Designing a minibinder against a type I restriction enzyme R protein domain

The target is a Bacteroidota protein containing a type I restriction enzyme R protein N-terminal domain, and this sequence may cover only one domain of it: MSRKIHFLPLEPKERAFRFRKNENYREVFDIIRKKWVVWTKEEMVRQHIIHFLVEDWNIPKNKFQIEGSIKNAERKFRFDILITSYEHPCLLLECKSPEISIDAMAKDQLLNYQSLIDSHFIGWSNGQQTAIYDTQIDSWILSWQHLVEEILKKKGPRS

The starting binder has 80 residues: MKVKLYVEKQKNLTLIELIELILAVLDDNPEFGEYEIGQANPDSDDGSGSDIIVITAEEFEKVKNIDDLKKLIKKLLAKQ

Modelled complex:
Amino acid sequence: MSRKIHFLPLEPKERAFRFRKNENYREVFDIIRKKWVVWTKEEMVRQHIIHFLVEDWNIPKNKFQIEGSIKNAERKFRFDILITSYEHPCLLLECKSPEISIDAMAKDQLLNYQSLIDSHFIGWSNGQQTAIYDTQIDSWILSWQHLVEEILKKKGPRS
Amino acid sequence: MKVKLYVEKQKNLTLIELIELILAVLDDNPEFGEYEIGQANPDSDDGSGSDIIVITAEEFEKVKNIDDLKKLIKKLLAKQ
Repeated sequence: MSRKIHFLPLEPKERAFRFRKNENYREVFDIIRKKWVVWTKEEMVRQHIIHFLVEDWNIPKNKFQIEGSIKNAERKFRFDILITSYEHPCLLLECKSPEISIDAMAKDQLLNYQSLIDSHFIGWSNGQQTAIYDTQIDSWILSWQHLVEEILKKKGPRS
Repeated sequence: MKVKLYVEKQKNLTLIELIELILAVLDDNPEFGEYEIGQANPDSDDGSGSDIIVITAEEFEKVKNIDDLKKLIKKLLAKQ
């Protein structure tokens, strides 16, 4: 029996991005990496999600890692967005161009990344459809609040 | 030159689609070095010191092609 994916809305709010033209390229400013990156539809999805989480949900920028990699003994694995909470992986989010549809098959691909990074939440977004899986309760989350509360959980280094 | 361009929310376009259309128009206007493009609610208040262009939903609904959008943006810039 397959579980039905739940898609999270990107709530409408005033949102703006910085752009420039670099000779033959369009660039968008990445507020996390504090640099201009080449504009693509996928990059725009990534920047939209970053701005949404930072501006609408007040997630601190220093919790984000963008387009990084993690090495294990055998492989190097790249990720689009990683958000940490108290130095532990909390959200691993893969960004896709808007024309790429998200379906139930993506769950197995995301769980492969979980085995390498051990993130509490894993998900996908194409800017129109966003789905995030809670690996601890084995369920698609139903609200952004659920994720954000875990990211912002106030807990000392020793508990 | 830094220019801020905002468009009121559209029911039939996503934010990314809107940005792509505006970027296509701005590619033909190289005098802009850096610009800010976004979506705004009709009741937004902006106290910024940068040049600000707001395209209303009514104005955008009249745009049928890229050339219409170019003319609209140039017209609004001339009012600055």

The site combines a target strand, Arg15 to Arg20, with a helical surface bearing Met44, Val45 and His48. The binder's second strand pairs with the target strand through backbone hydrogen bonds. Its first helix lies across the target's Phe17, Phe19, Trp39 and Met44, with charged residues such as Lys21 and Arg26 nearby.

All structures and binding changes here are computational predictions, not experimental observations. Each candidate carries one new binder mutation and is compared with the reference, the best design up to that point.

1. The I37M variant is predicted to underperform the reference by a wide margin. The binder's Ile37 pairs its backbone with the target's Phe17 and rests its side chain on Phe19. With methionine, the model finds no convincing way to dock the binder. Isoleucine branches close to the backbone and suits strands, so a flexible replacement may undermine both pairing and packing.

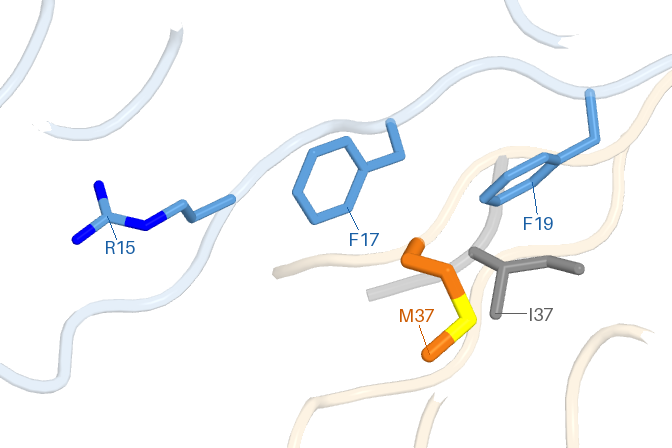
I37M near the target's Arg15, Phe17 and Phe19, with the old side chain in gray, the new one in orange and target residues in blue. The close-ups each come from a single predicted structure, whose polar contacts are dashed; the text follows the consensus of the predictions, so the two can differ.

2. K9M has a neutral influence on predicted binding. Lys9, in a binder loop, only grazes the target's Pro12, and methionine makes no lasting contact. The binder's Phe32 picks up packing against the target's Lys21, with no evident benefit. The reference keeps its lysine.

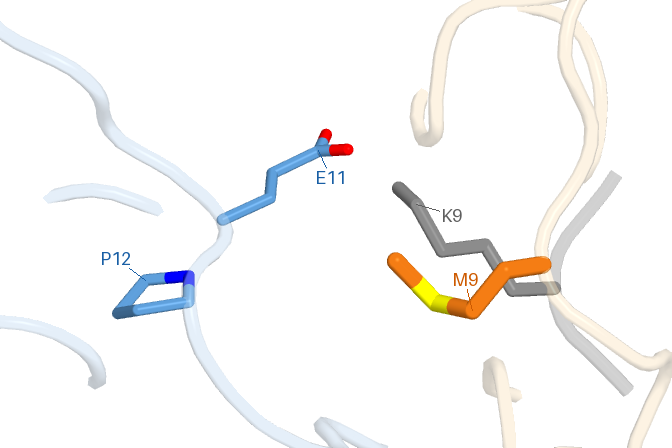
K9M beside the target's Glu11 and Pro12.

3. What E36N produces is much weaker predicted binding. Glu36 sits in the binder's pairing strand and leans on the target's Ala16, while the asparagine variant cannot be placed with confidence. Asparagine is shorter, uncharged and a poor strand former, any of which could matter in the middle of the pairing.

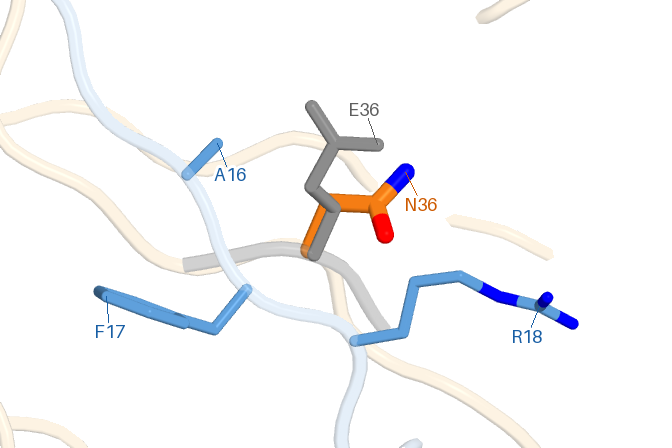
E36N with the target's Ala16, Phe17 and Arg18.

4. The L15F variant's modelled binding falls short of the reference. Leu15, in the binder's first helix, touches both Phe17 and His48 of the target. Phenylalanine keeps only the Phe17 contact, suggesting that a flat, rigid ring fits this space less well than leucine.

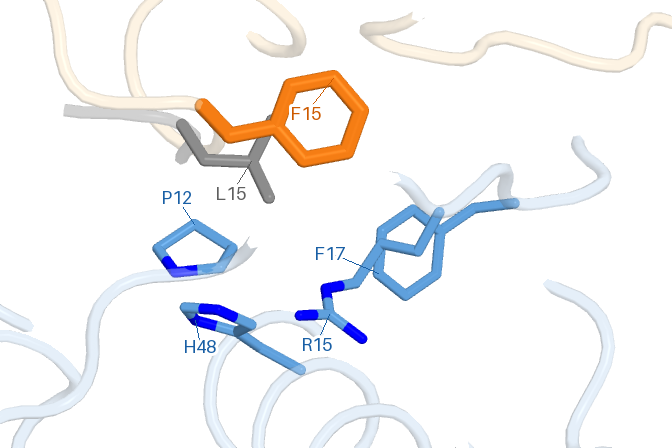
L15F among the target's Pro12, Arg15, Phe17 and His48.

5. Q39M strongly disfavors binding in the model. The binder's Gln39 forms a backbone hydrogen bond with the target's Arg15 at one end of the strand pairing, and the methionine variant has no reliable docked position. Methionine offers the same backbone groups, so that bond alone does not explain the result.

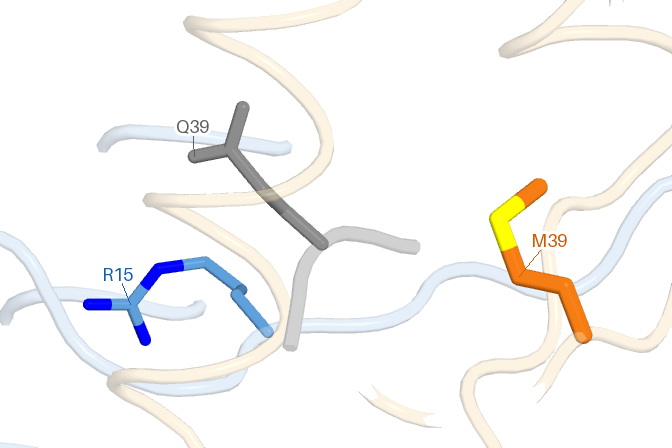
Q39M near the target's Arg15, with the variant laid onto the earlier design's pose.

6. With D27Y, the prediction is weaker binding. Asp27, on the binder's first helix, forms a salt bridge with the target's Arg26 and a hydrogen bond through its backbone to Lys21. Tyrosine trades these for packing on the same two residues, and the binder's Asn41 gains contacts with the target's Glu14. These gains apparently do not make up for losing the charge pair.

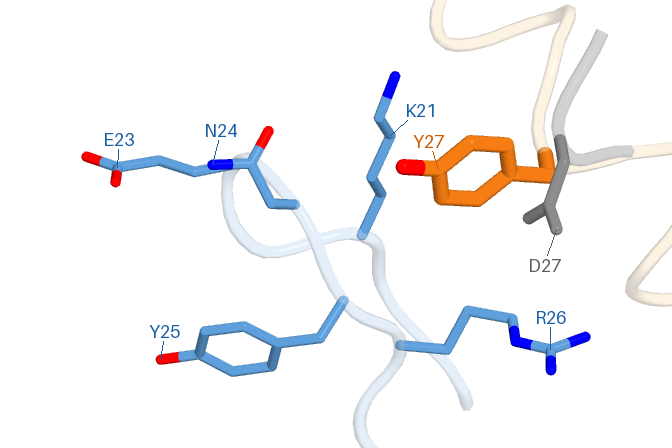
D27Y with the target's Lys21, Glu23, Asn24, Tyr25 and Arg26.

7. The D27N variant is also predicted to trail the reference. Asparagine has nearly the shape of aspartate but cannot form its salt bridge with the target's Arg26, and the model is unsure where this binder sits. So small a change points to the negative charge as the useful feature.

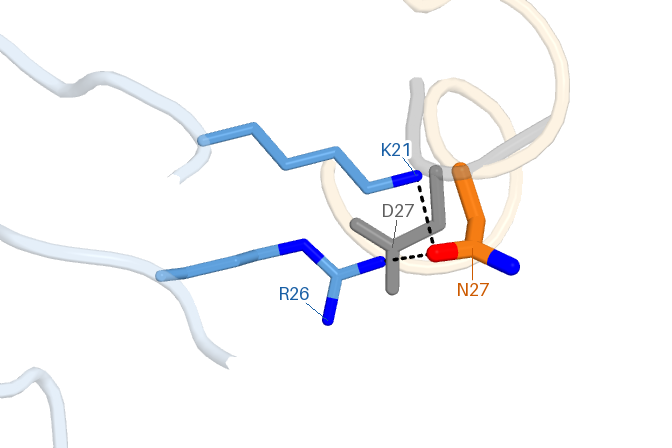
D27N beside the target's Lys21 and Arg26.

8. A40V favors binding in the prediction. Ala40, on the binder's pairing strand, hardly reaches the target's Glu14, whereas valine packs against it. The neighboring binder residue Asn41 also gains a hydrogen bond to the backbone of the target's Lys13. Valine's extra carbons and preference for strands probably firm up this end of the interface. This candidate becomes the reference, and Val40 is carried forward.

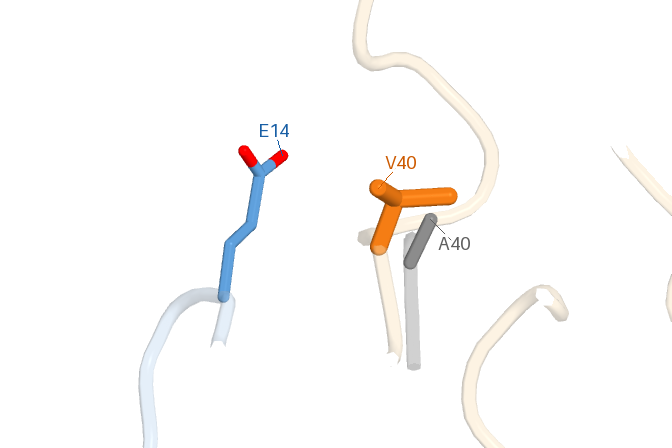
A40V next to the target's Glu14.

9. What L23N yields is weaker computed binding. Leu23, in the binder's first helix, nestles against the target's Phe19, Arg26 and Trp39, with a backbone hydrogen bond to Arg26. Asparagine retains only Trp39. The binder shifts, its Leu15 and Ile16 giving up several contacts and reaching the target's Gly127 and Gln128. A small polar group seems poorly suited to this largely aromatic patch.

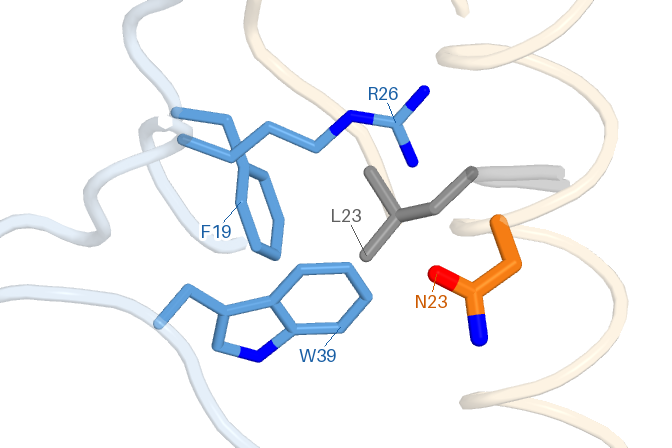
L23N among the target's Phe19, Arg26 and Trp39.

10. The I16S variant underperforms the reference in predicted binding. The binder's Ile16 covers Met44 and Val45 on the target's helix, while serine only brushes Met44 and His48. The binder's Leu15 also loses His48, and Asn41 loses its bond to the target's Lys13. Serine is probably too small and polar for this hydrophobic surface.

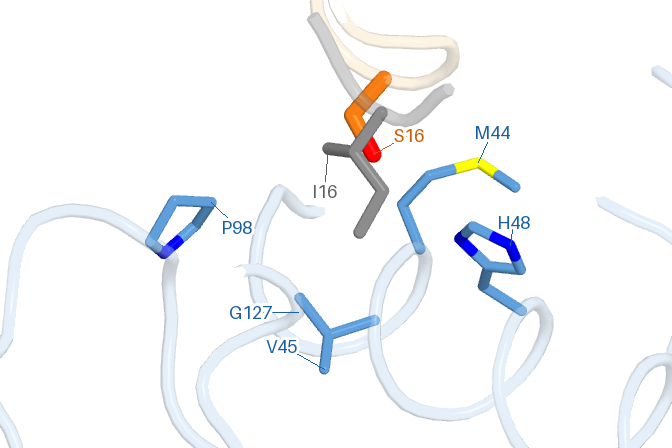
I16S with the target's Met44, Val45, His48, Pro98 and Gly127.

11. Q39R heavily disfavors predicted binding. Arginine preserves the backbone bond that Gln39 makes with the target's Arg15, but the binder's Asn41 and Ser44 lose their hydrogen bonds to the target's Lys13 and Glu14. Like methionine, arginine is longer than glutamine and lacks its amide, so it may unsettle the binder loop that follows.

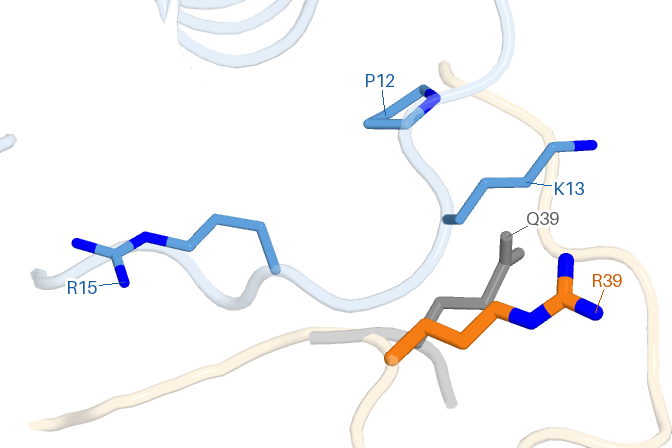
Q39R near the target's Pro12, Lys13 and Arg15.

12. The computed result of L15Y is much weaker binding. In the current reference, Leu15 packs on the target's Arg15, Phe17 and His48. Tyrosine keeps all three and adds a hydrogen bond to the Arg15 backbone, but the binder's Glu20 loses the target's Trp39, and Asn41 loses Lys13. Both aromatic replacements fare worse than leucine, perhaps because a ring here disturbs how the helix sits.

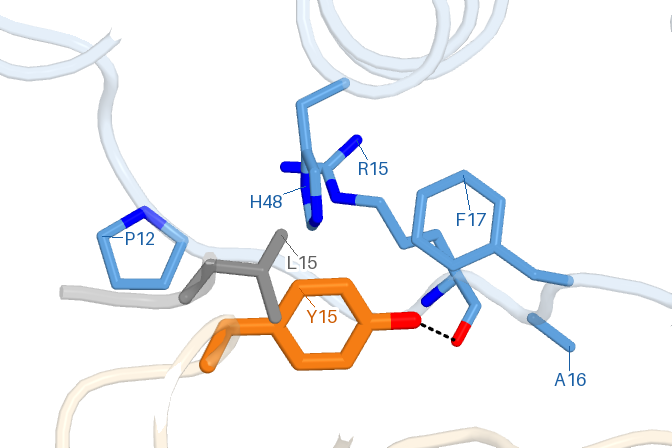
L15Y among the target's Pro12, Arg15, Ala16, Phe17 and His48.

13. The Q39M variant, this time with Val40 present, is predicted to fall far below the reference. The backbone bond to the target's Arg15 survives, but Val40 comes off the target's Glu14 and Asn41 lets go of Lys13. As with arginine, contacts disappear just beyond position 39, suggesting that glutamine helps position its neighbors.

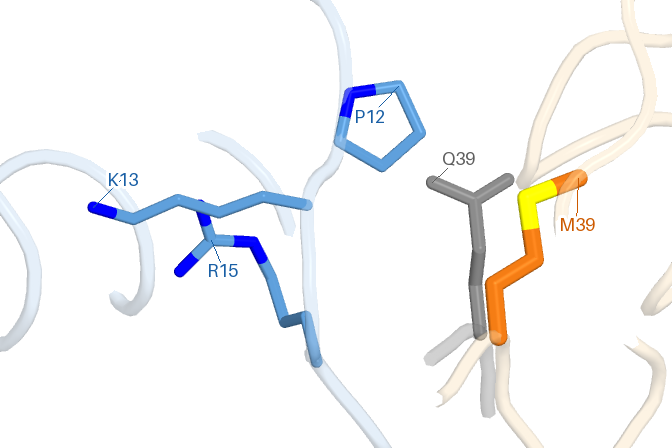
Q39M near the target's Pro12, Lys13 and Arg15.

14. E20R has little net influence on modelled binding. Glu20, on the binder's first helix, rests against the target's Trp39 and Lys41, while arginine finds no stable partner. The binder shifts: its Leu15 leaves the target's Arg15 and Phe17 for Gly127, Ile16 leaves Met44 for Gln128, and Asn12 meets Pro12. The gains may offset the losses, and Glu20 stays.

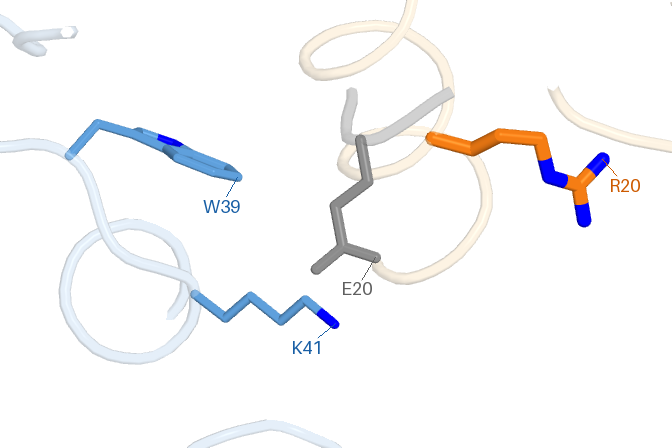
E20R beside the target's Trp39 and Lys41.

15. What D27S produces is weaker predicted binding. Serine hydrogen bonds to the target's Arg26 and, through its backbone, to Lys21, but the aspartate's salt bridge with Arg26 is gone. Tyrosine, asparagine and serine all remove the charge and all do worse, which suggests that neutral contacts cannot replace it.

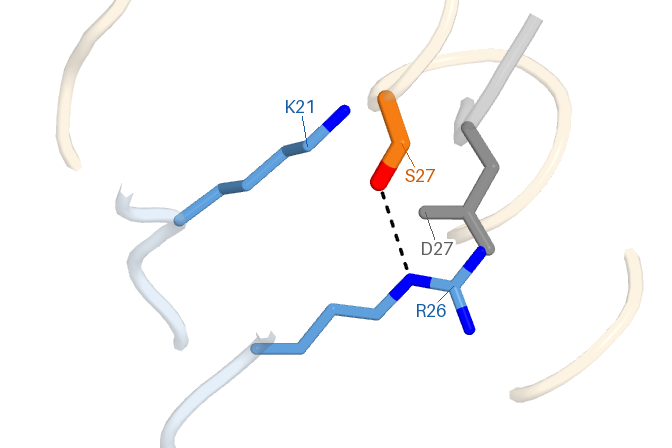
D27S with the target's Lys21 and Arg26.

16. The E17L variant lags behind the reference in computed binding. Glu17, in the binder's first helix, only skims the target's Gln128, and leucine holds no contact. The binder's Ile19, Ile22 and Leu26 gain packing on the target's Trp39, Phe19 and Arg26, while Leu15 loses Arg15 and Phe17 and Ile16 loses Met44. Those same losses are tolerated with E20R, so the contacts leave this decline largely unexplained.

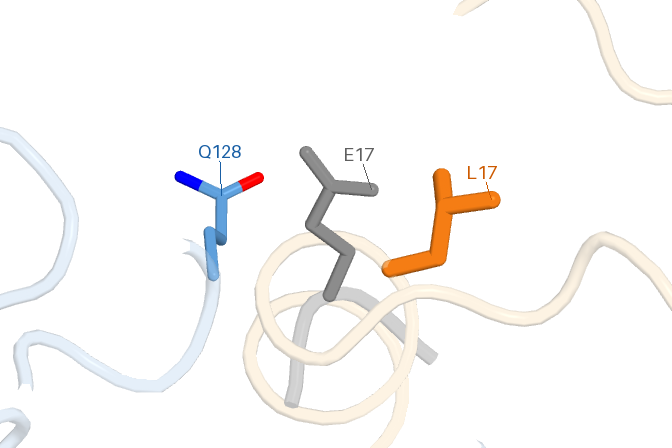
E17L near the target's Gln128.

17. D46R favors predicted binding. Asp46, in a binder loop, has no consistent contact with the target, whereas arginine lightly touches Glu14 and Ala16. Meanwhile, the binder's Tyr6 loses the target's Ala16, and Asn41 loses its bond to Lys13. The contacts hardly explain the gain, though swapping a negative charge for a positive one near Glu14 could help electrostatically. This candidate becomes the reference.

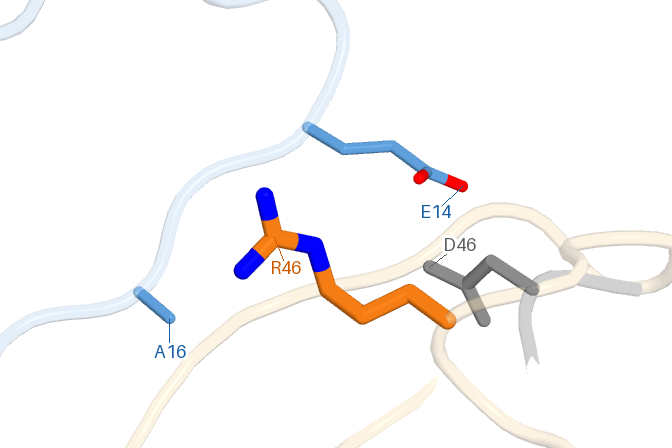
D46R with the target's Glu14 and Ala16.

The best design carries A40V and D46R. It is predicted to bind far better than the starting binder, and its interface is modelled with confidence. Its sequence is: MKVKLYVEKQKNLTLIELIELILAVLDDNPEFGEYEIGQVNPDSDRGSGSDIIVITAEEFEKVKNIDDLKKLIKKLLAKQ

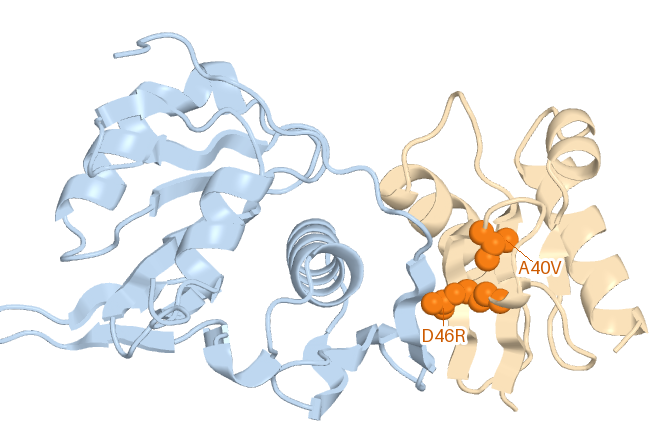
The whole final complex, with the target in pale blue, the binder in pale orange and the side chains that differ from the start as orange spheres.

For this target, the predictions favor a well-paired strand alongside a hydrophobic helix face. The binder's Tyr35, Ile37 and Gln39 pair with the backbone of the target's Phe19, Phe17 and Arg15, and Gly33 extends the pairing to Lys21. Glu36, Ile37 and Gln39 are best kept, since every replacement tried carries a large predicted cost. Next to them, a small branched side chain such as Val40 suits the target's Glu14, which also hydrogen bonds with the binder's Asn41 and Ser44.

On the helix, the model prefers aliphatic side chains: Leu15 against the target's Phe17 and His48, Ile16 against Met44 and Val45, and Leu23 against Phe19 and Trp39. The binder's Ile19 shares this face but is untested. Around the edge, the predictions favor a negative charge at binder position 27, facing the target's Arg26, and arginine over aspartate at 46, near Glu14. Positions 9 and 20 each tolerate the one change tried. The changes to avoid are aromatic rings at 15, small polar residues at 16 or 23, leucine at 17 and neutral residues at 27, even when they bring new contacts.